# Shaping a nanobody against a sulfur carrier protein

The target is the sulfur carrier subunit of molybdopterin synthase from Pseudomonadota. The site is an alanine-rich helix and its surroundings, which a nanobody meets mainly through its three variable loops, CDR1 to CDR3.

Target sequence: MLSLVYFAWVREAIGRDEERIERPAPGTTVAALIAALAARGGAYAEAFGQPDKLRAALDQRFVPLDSPIGEARELAIFPPVTGG

Starting nanobody: QVQLQESGGGLVQPGGSLRLSCAASGFTSNTRADSWVRQAPGEGREWVSSIEKKYGIIFYAKSVKGRFTIARDNVKNTLYLLMDSLKSDDTAVYYCAKWLLFRLRFEFSWGQGTQVTVSS

This is the structural model for those sequences.
Amino acid sequence: MLSLVYFAWVREAIGRDEERIERPAPGTTVAALIAALAARGGAYAEAFGQPDKLRAALDQRFVPLDSPIGEARELAIFPPVTGG
Amino acid sequence: QVQLQESGGGLVQPGGSLRLSCAASGFTSNTRADSWVRQAPGEGREWVSSIEKKYGIIFYAKSVKGRFTIARDNVKNTLYLLMDSLKSDDTAVYYCAKWLLFRLRFEFSWGQGTQVTVSS
């Protein structure tokens, strides 16, 4: 299982702070997972519809969206921090 | 431009099965994911299932998990939804949607829908 954790306006848009999914196929990138989430429509399409406005962390390590998920146990998805 | 055509709906008894198809034509190279969505009479649209193009990430709504199977034939450019153990709650118009990445934003196209009616 892989834990998805949502922060800030992503969490508010989706209406939940986490969900667990079956681990995707090896080599699956964060960007591919974001596309799969957006395709749920509704709040997911609103939150994930513009991938360039999102940041990700795998096991609390910031990664580019084209990074493979690998063996990470947690993927955090959130907006960029702007000025704190 | 993408054109989508759903088919395979019909009238079925509770506990029955159906296979829906969605044929896509036109420009599909930007596709990143496909989904099935349904709309029951008098209700909003409810997401049913999605499949991501490159790695095959599949999600199901809780209401259908274990009963429905999404599949994709990339050669035929066709999306399927195999529905087993159908219940009256599954009565709806079913739409397929294709999600395309256009520059920096996902856009979607969908078809006309196919009616599924589950009644005794």

All structures and binding effects here are computed, so experiments might tell a different story. Residues are numbered sequentially along each chain, not by an antibody scheme. Each round mutates the parent, the best design so far.

## Contacts from CDR2 and CDR3

The binder's Phe59 rests against target residues Ile21, Leu33, Ala36, Leu37 and Arg40. What does F59I do?

Prediction: The variant comes out far behind, with no reliable bound pose. Isoleucine is also hydrophobic, but probably cannot cover this broad patch as the ring does.

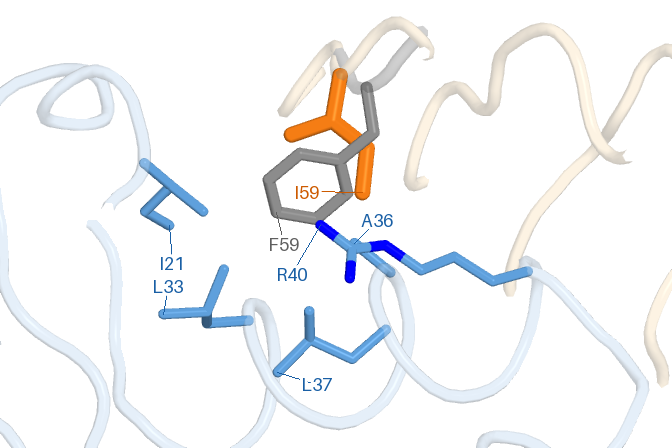
F59I, with the old side chain gray, the new one orange, and target Ile21, Leu33, Ala36, Leu37 and Arg40 blue. In every panel, a dashed line is a polar contact in that particular model; the text follows the consensus of the predictions, so the two can differ.

The binder's Tyr55 lies along target Gly27, Thr28, Thr29 and Ala32, hydrogen bonding to the Gly27 backbone. How does Y55D fare?

Prediction: It falls far behind the parent, and its placement becomes uncertain. A short, charged aspartate seems unlikely to replace either the ring's packing or the hydrogen bond.

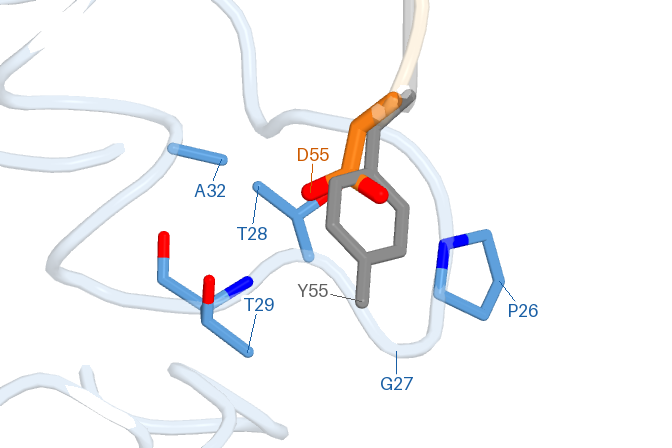
Y55D laid onto the parent's pose, beside target Gly27, Thr28, Thr29 and Ala32.

In CDR3, Arg105 leans on the target's Gln50. What follows from R105Q?

Prediction: This mutation comes out far behind, leaving no dependable complex. Arginine's length or charge may matter, though its modest contact does not explain so large an effect.

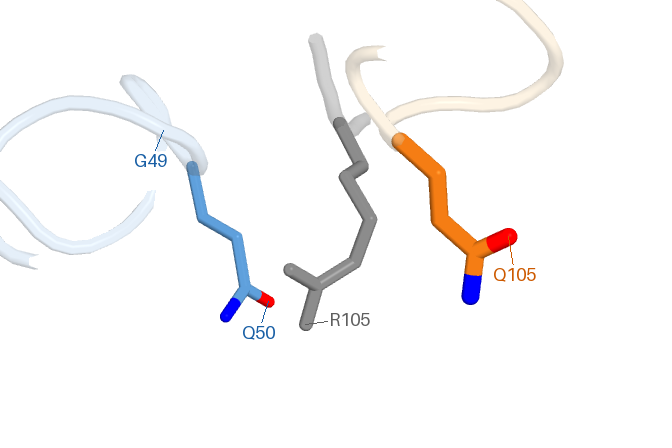
R105Q overlaid on the parent's pose, near target Gly49 and Gln50.

## Position 104 and CDR1

The binder's Leu104 touches the target's Asp52. What happens when L104G removes the side chain?

Prediction: The variant comes out ahead and becomes the parent. Gly104 only grazes the target from Gly49 to Asp52. Glycine may let CDR3 bend more comfortably, while sparing a charged group a greasy neighbor.

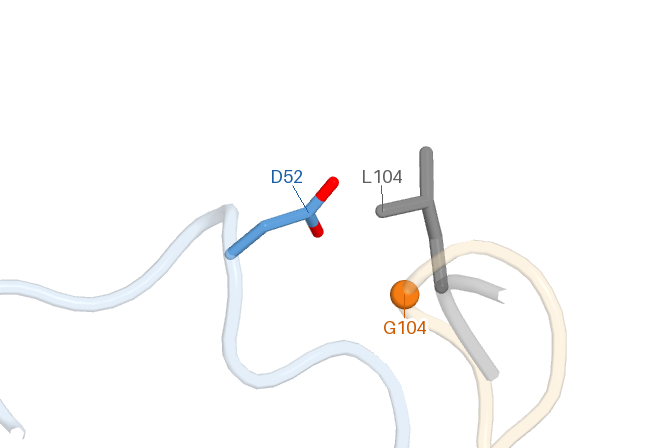
L104G beside target Asp52.

Arg32, in CDR1, just brushes the target's Ala35. Where does R32I land?

Prediction: Far behind the parent, without a trustworthy pose. So faint a contact offers little explanation, but arginine might support the loop's shape.

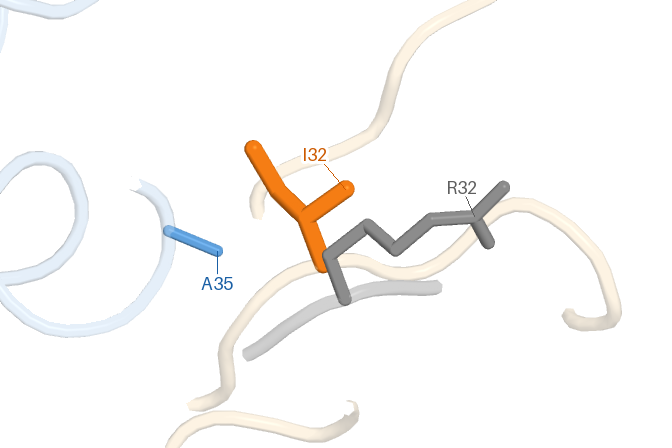
R32I placed on the parent's pose, near target Ala35.

The binder's Gly104 skims the target from Gly49 to Asp52. How does G104D compare?

Prediction: Aspartate comes out far behind, and no convincing complex emerges. Repulsion from the target's Asp52 may add to the cost of losing glycine.

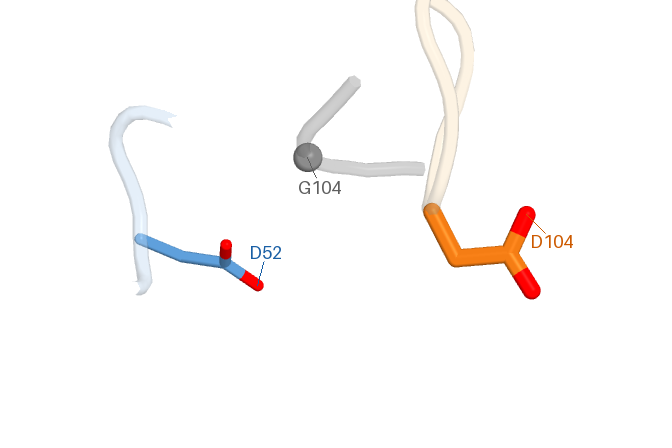
G104D overlaid on the parent's pose, beside target Asp52.

And what of G104V, which puts an uncharged, branched side chain at that same lightly touching position?

Prediction: Valine comes out behind glycine. It meets the target's Asp52, while the binder's Leu101 loses contact with target Pro51, suggesting that the added bulk shifts the loop.

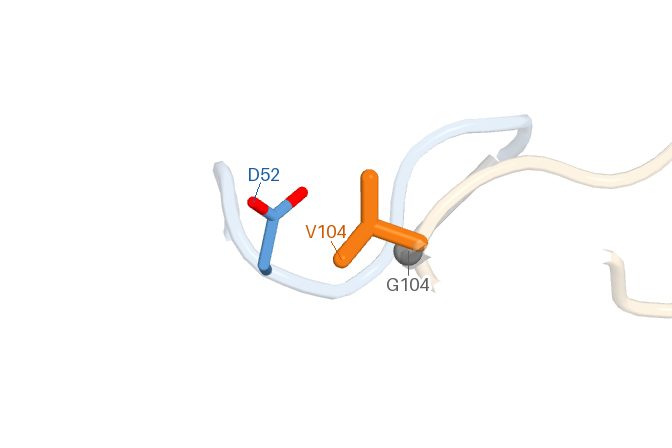
G104V next to target Asp52.

## Binder loops at either end of the helix

In the current parent, Tyr55 touches target Gly27, Thr28 and Ala32 and still hydrogen bonds to the Gly27 backbone. What does Y55N bring?

Prediction: The design ends up far behind, its position on the target unresolved. Since neutral asparagine suffers as aspartate does, the missing ring and reach are a likelier cause than charge.

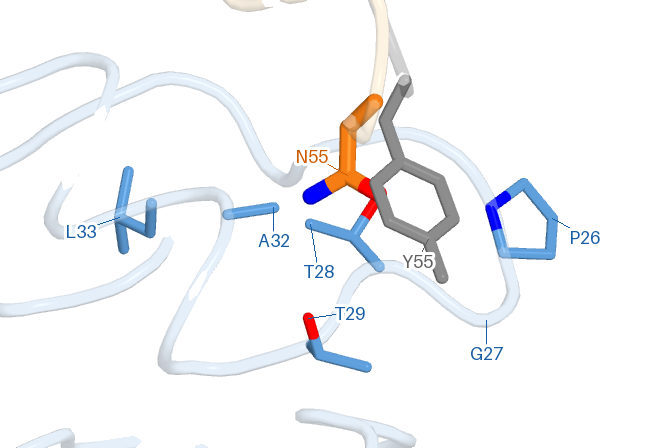
Y55N laid onto the parent's pose, near target Gly27, Thr28, Thr29 and Ala32.

The binder's Phe106 sits among target Ala35, Ala38, Gly49 and Pro51, and its backbone hydrogen bonds to that of Gly49. What is the effect of F106I?

Prediction: Isoleucine comes out far behind, with no reliable bound arrangement. Its shorter, branched shape probably fits poorly where a flat ring lies.

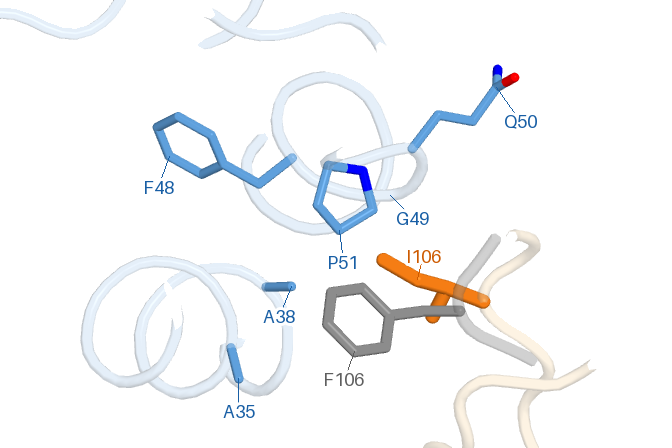
F106I placed on the parent's pose, among target Ala35, Ala38, Gly49 and Pro51.

Lys53, in CDR2, makes no lasting contact with the target. How does K53T turn out?

Prediction: It comes out ahead and joins L104G in the parent. Thr53 makes no consistent contact either, so the interface does not explain the gain. An effect on loop shape is possible.

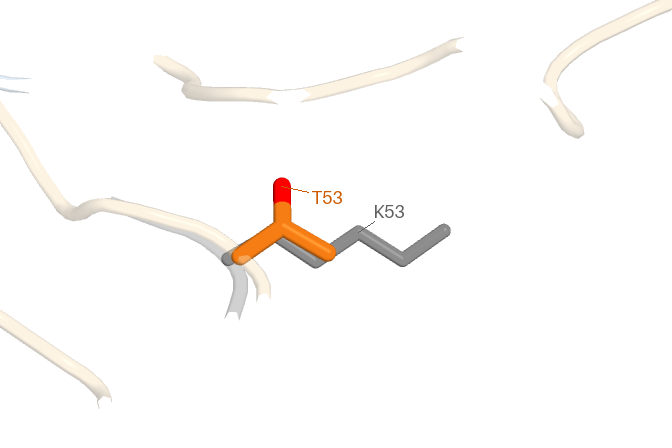
K53T, with no target residue close enough to be drawn.

Back at the binder's Phe106, between target Ala35, Ala38, Gly49 and Pro51, what does the larger ring of F106W do?

Prediction: The mutation leaves the design behind its parent. Trp106 keeps the old contacts and adds a hydrogen bond to the target's Phe48 backbone, but binder Ser35 loses its bond to the target's Ala39 backbone. Making room for tryptophan may nudge the nanobody out of place.

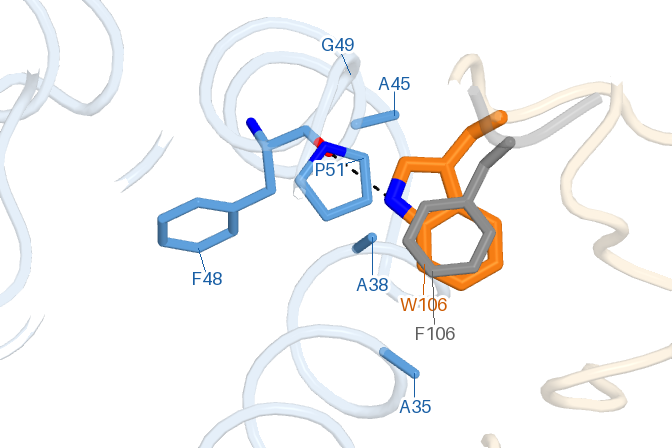
F106W among target Ala35, Ala38, Phe48, Gly49 and Pro51.

The parent's Gly104 still makes only glancing contact with target Gly49 through Asp52. What about the small, polar side chain of G104T?

Prediction: Threonine comes out behind. Like leucine and valine, it touches the target's Asp52 yet trails glycine, so flexibility or free space appears to be worth more than that contact.

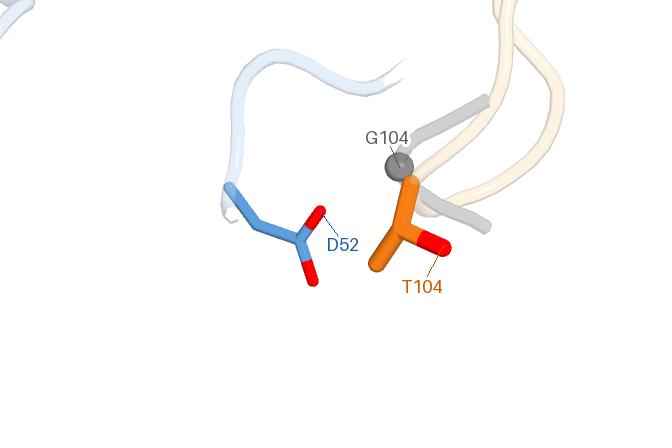
G104T beside target Asp52.

## The alanine face of the helix

The binder's Glu52 lies against target Ala32 and Ala36. What results from E52Y?

Prediction: The variant lands far behind and cannot be placed with confidence. There may be too little room for a rigid ring so close to the helix.

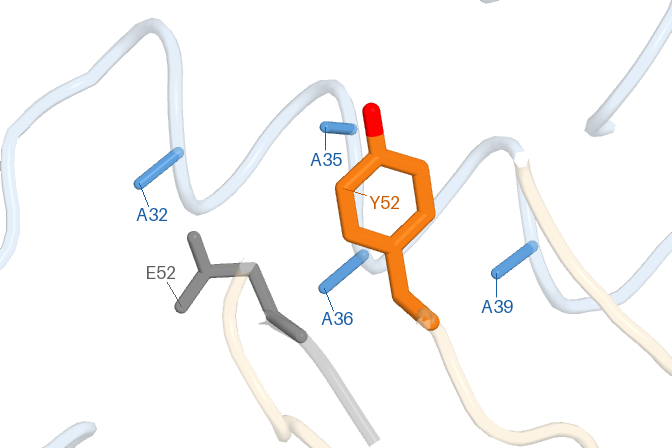
E52Y near target Ala32, Ala35, Ala36 and Ala39.

Nearby, the binder's Ser50 touches target Ala39. How does S50I do?

Prediction: Isoleucine puts the design far behind, with no settled pose. Although alanine is a natural hydrophobic partner, the gap probably admits only a small residue.

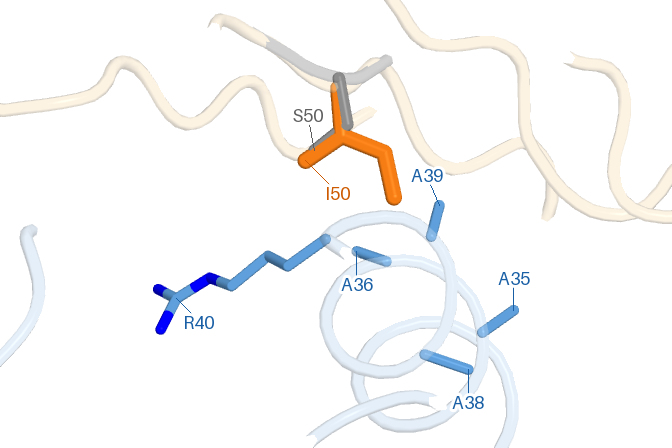
S50I overlaid on the parent's pose, near target Ala36, Ala39 and Arg40.

Trp99, in CDR3, contacts target Ala39, Gly41 and Ala45. What does W99L change?

Prediction: This variant comes out far ahead and is the new parent. Leu99 settles against target Ala35, Ala38 and Ala39. The binder's Ser50 gains a hydrogen bond to the Ala39 backbone, and its Phe108 now reaches target Ala39 and Gly41. The smaller side chain plausibly lets its neighbors close in on the helix.

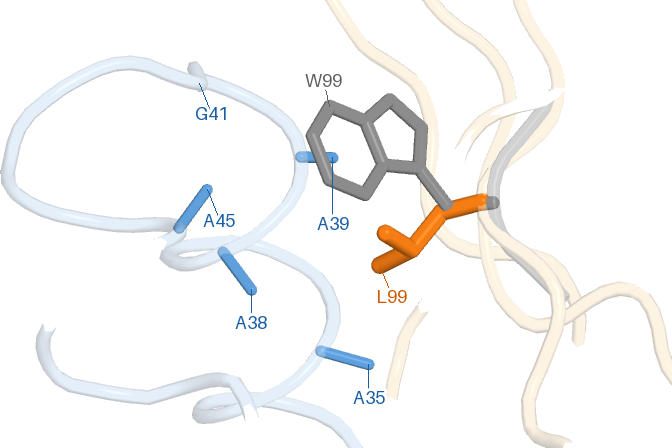
W99L among target Ala35, Ala38, Ala39, Gly41 and Ala45.

The binder's Glu52 still spans target Ala32 and Ala36. What if E52D shortens it while keeping the charge?

Prediction: Aspartate comes out behind. It touches only Ala36, and binder Ser50 loses its hydrogen bond to target Ala39. Taken with E52Y, this suggests a need for both reach and slenderness.

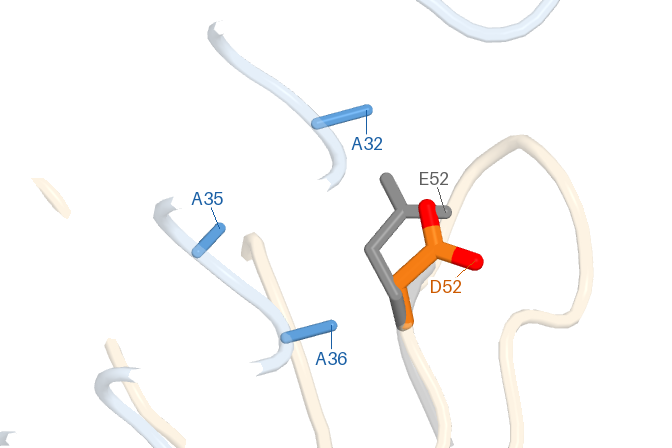
E52D near target Ala32, Ala35 and Ala36.

## The whole interface

The best design carries K53T/W99L/L104G. It comes out far ahead of the start in the prediction, with a confidently modelled interface.

Final nanobody: QVQLQESGGGLVQPGGSLRLSCAASGFTSNTRADSWVRQAPGEGREWVSSIETKYGIIFYAKSVKGRFTIARDNVKNTLYLLMDSLKSDDTAVYYCAKLLLFRGRFEFSWGQGTQVTVSS

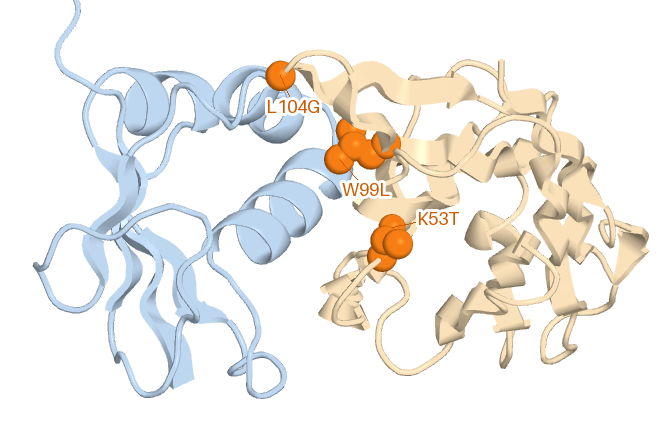
The final complex, with the target pale blue, the binder pale orange and the side chains that differ from the start as orange spheres.

What, then, does this target want? The predictions favor aromatic rings around its helix: binder Tyr55 on the target's Gly27 loop, Phe59 on the patch around target Leu33 and Leu37, and Phe106 between the helix and target Pro51. Against the alanine face, they favor a close fit from the binder's slender Glu52, medium-sized Leu99, and small Ser35 and Ser50, both serines hydrogen bonding to the target's Ala39 backbone. They also prefer glycine at binder position 104 and, for less clear reasons, Arg32, Thr53 and Arg105.

For predicted binding, avoid trading those rings for shorter side chains, shortening Glu52, or giving position 104 a side chain, especially an acidic one. Be equally wary of extra bulk at binder positions 50, 52, 99 and 106, where a larger residue may cost its neighbors more than it adds.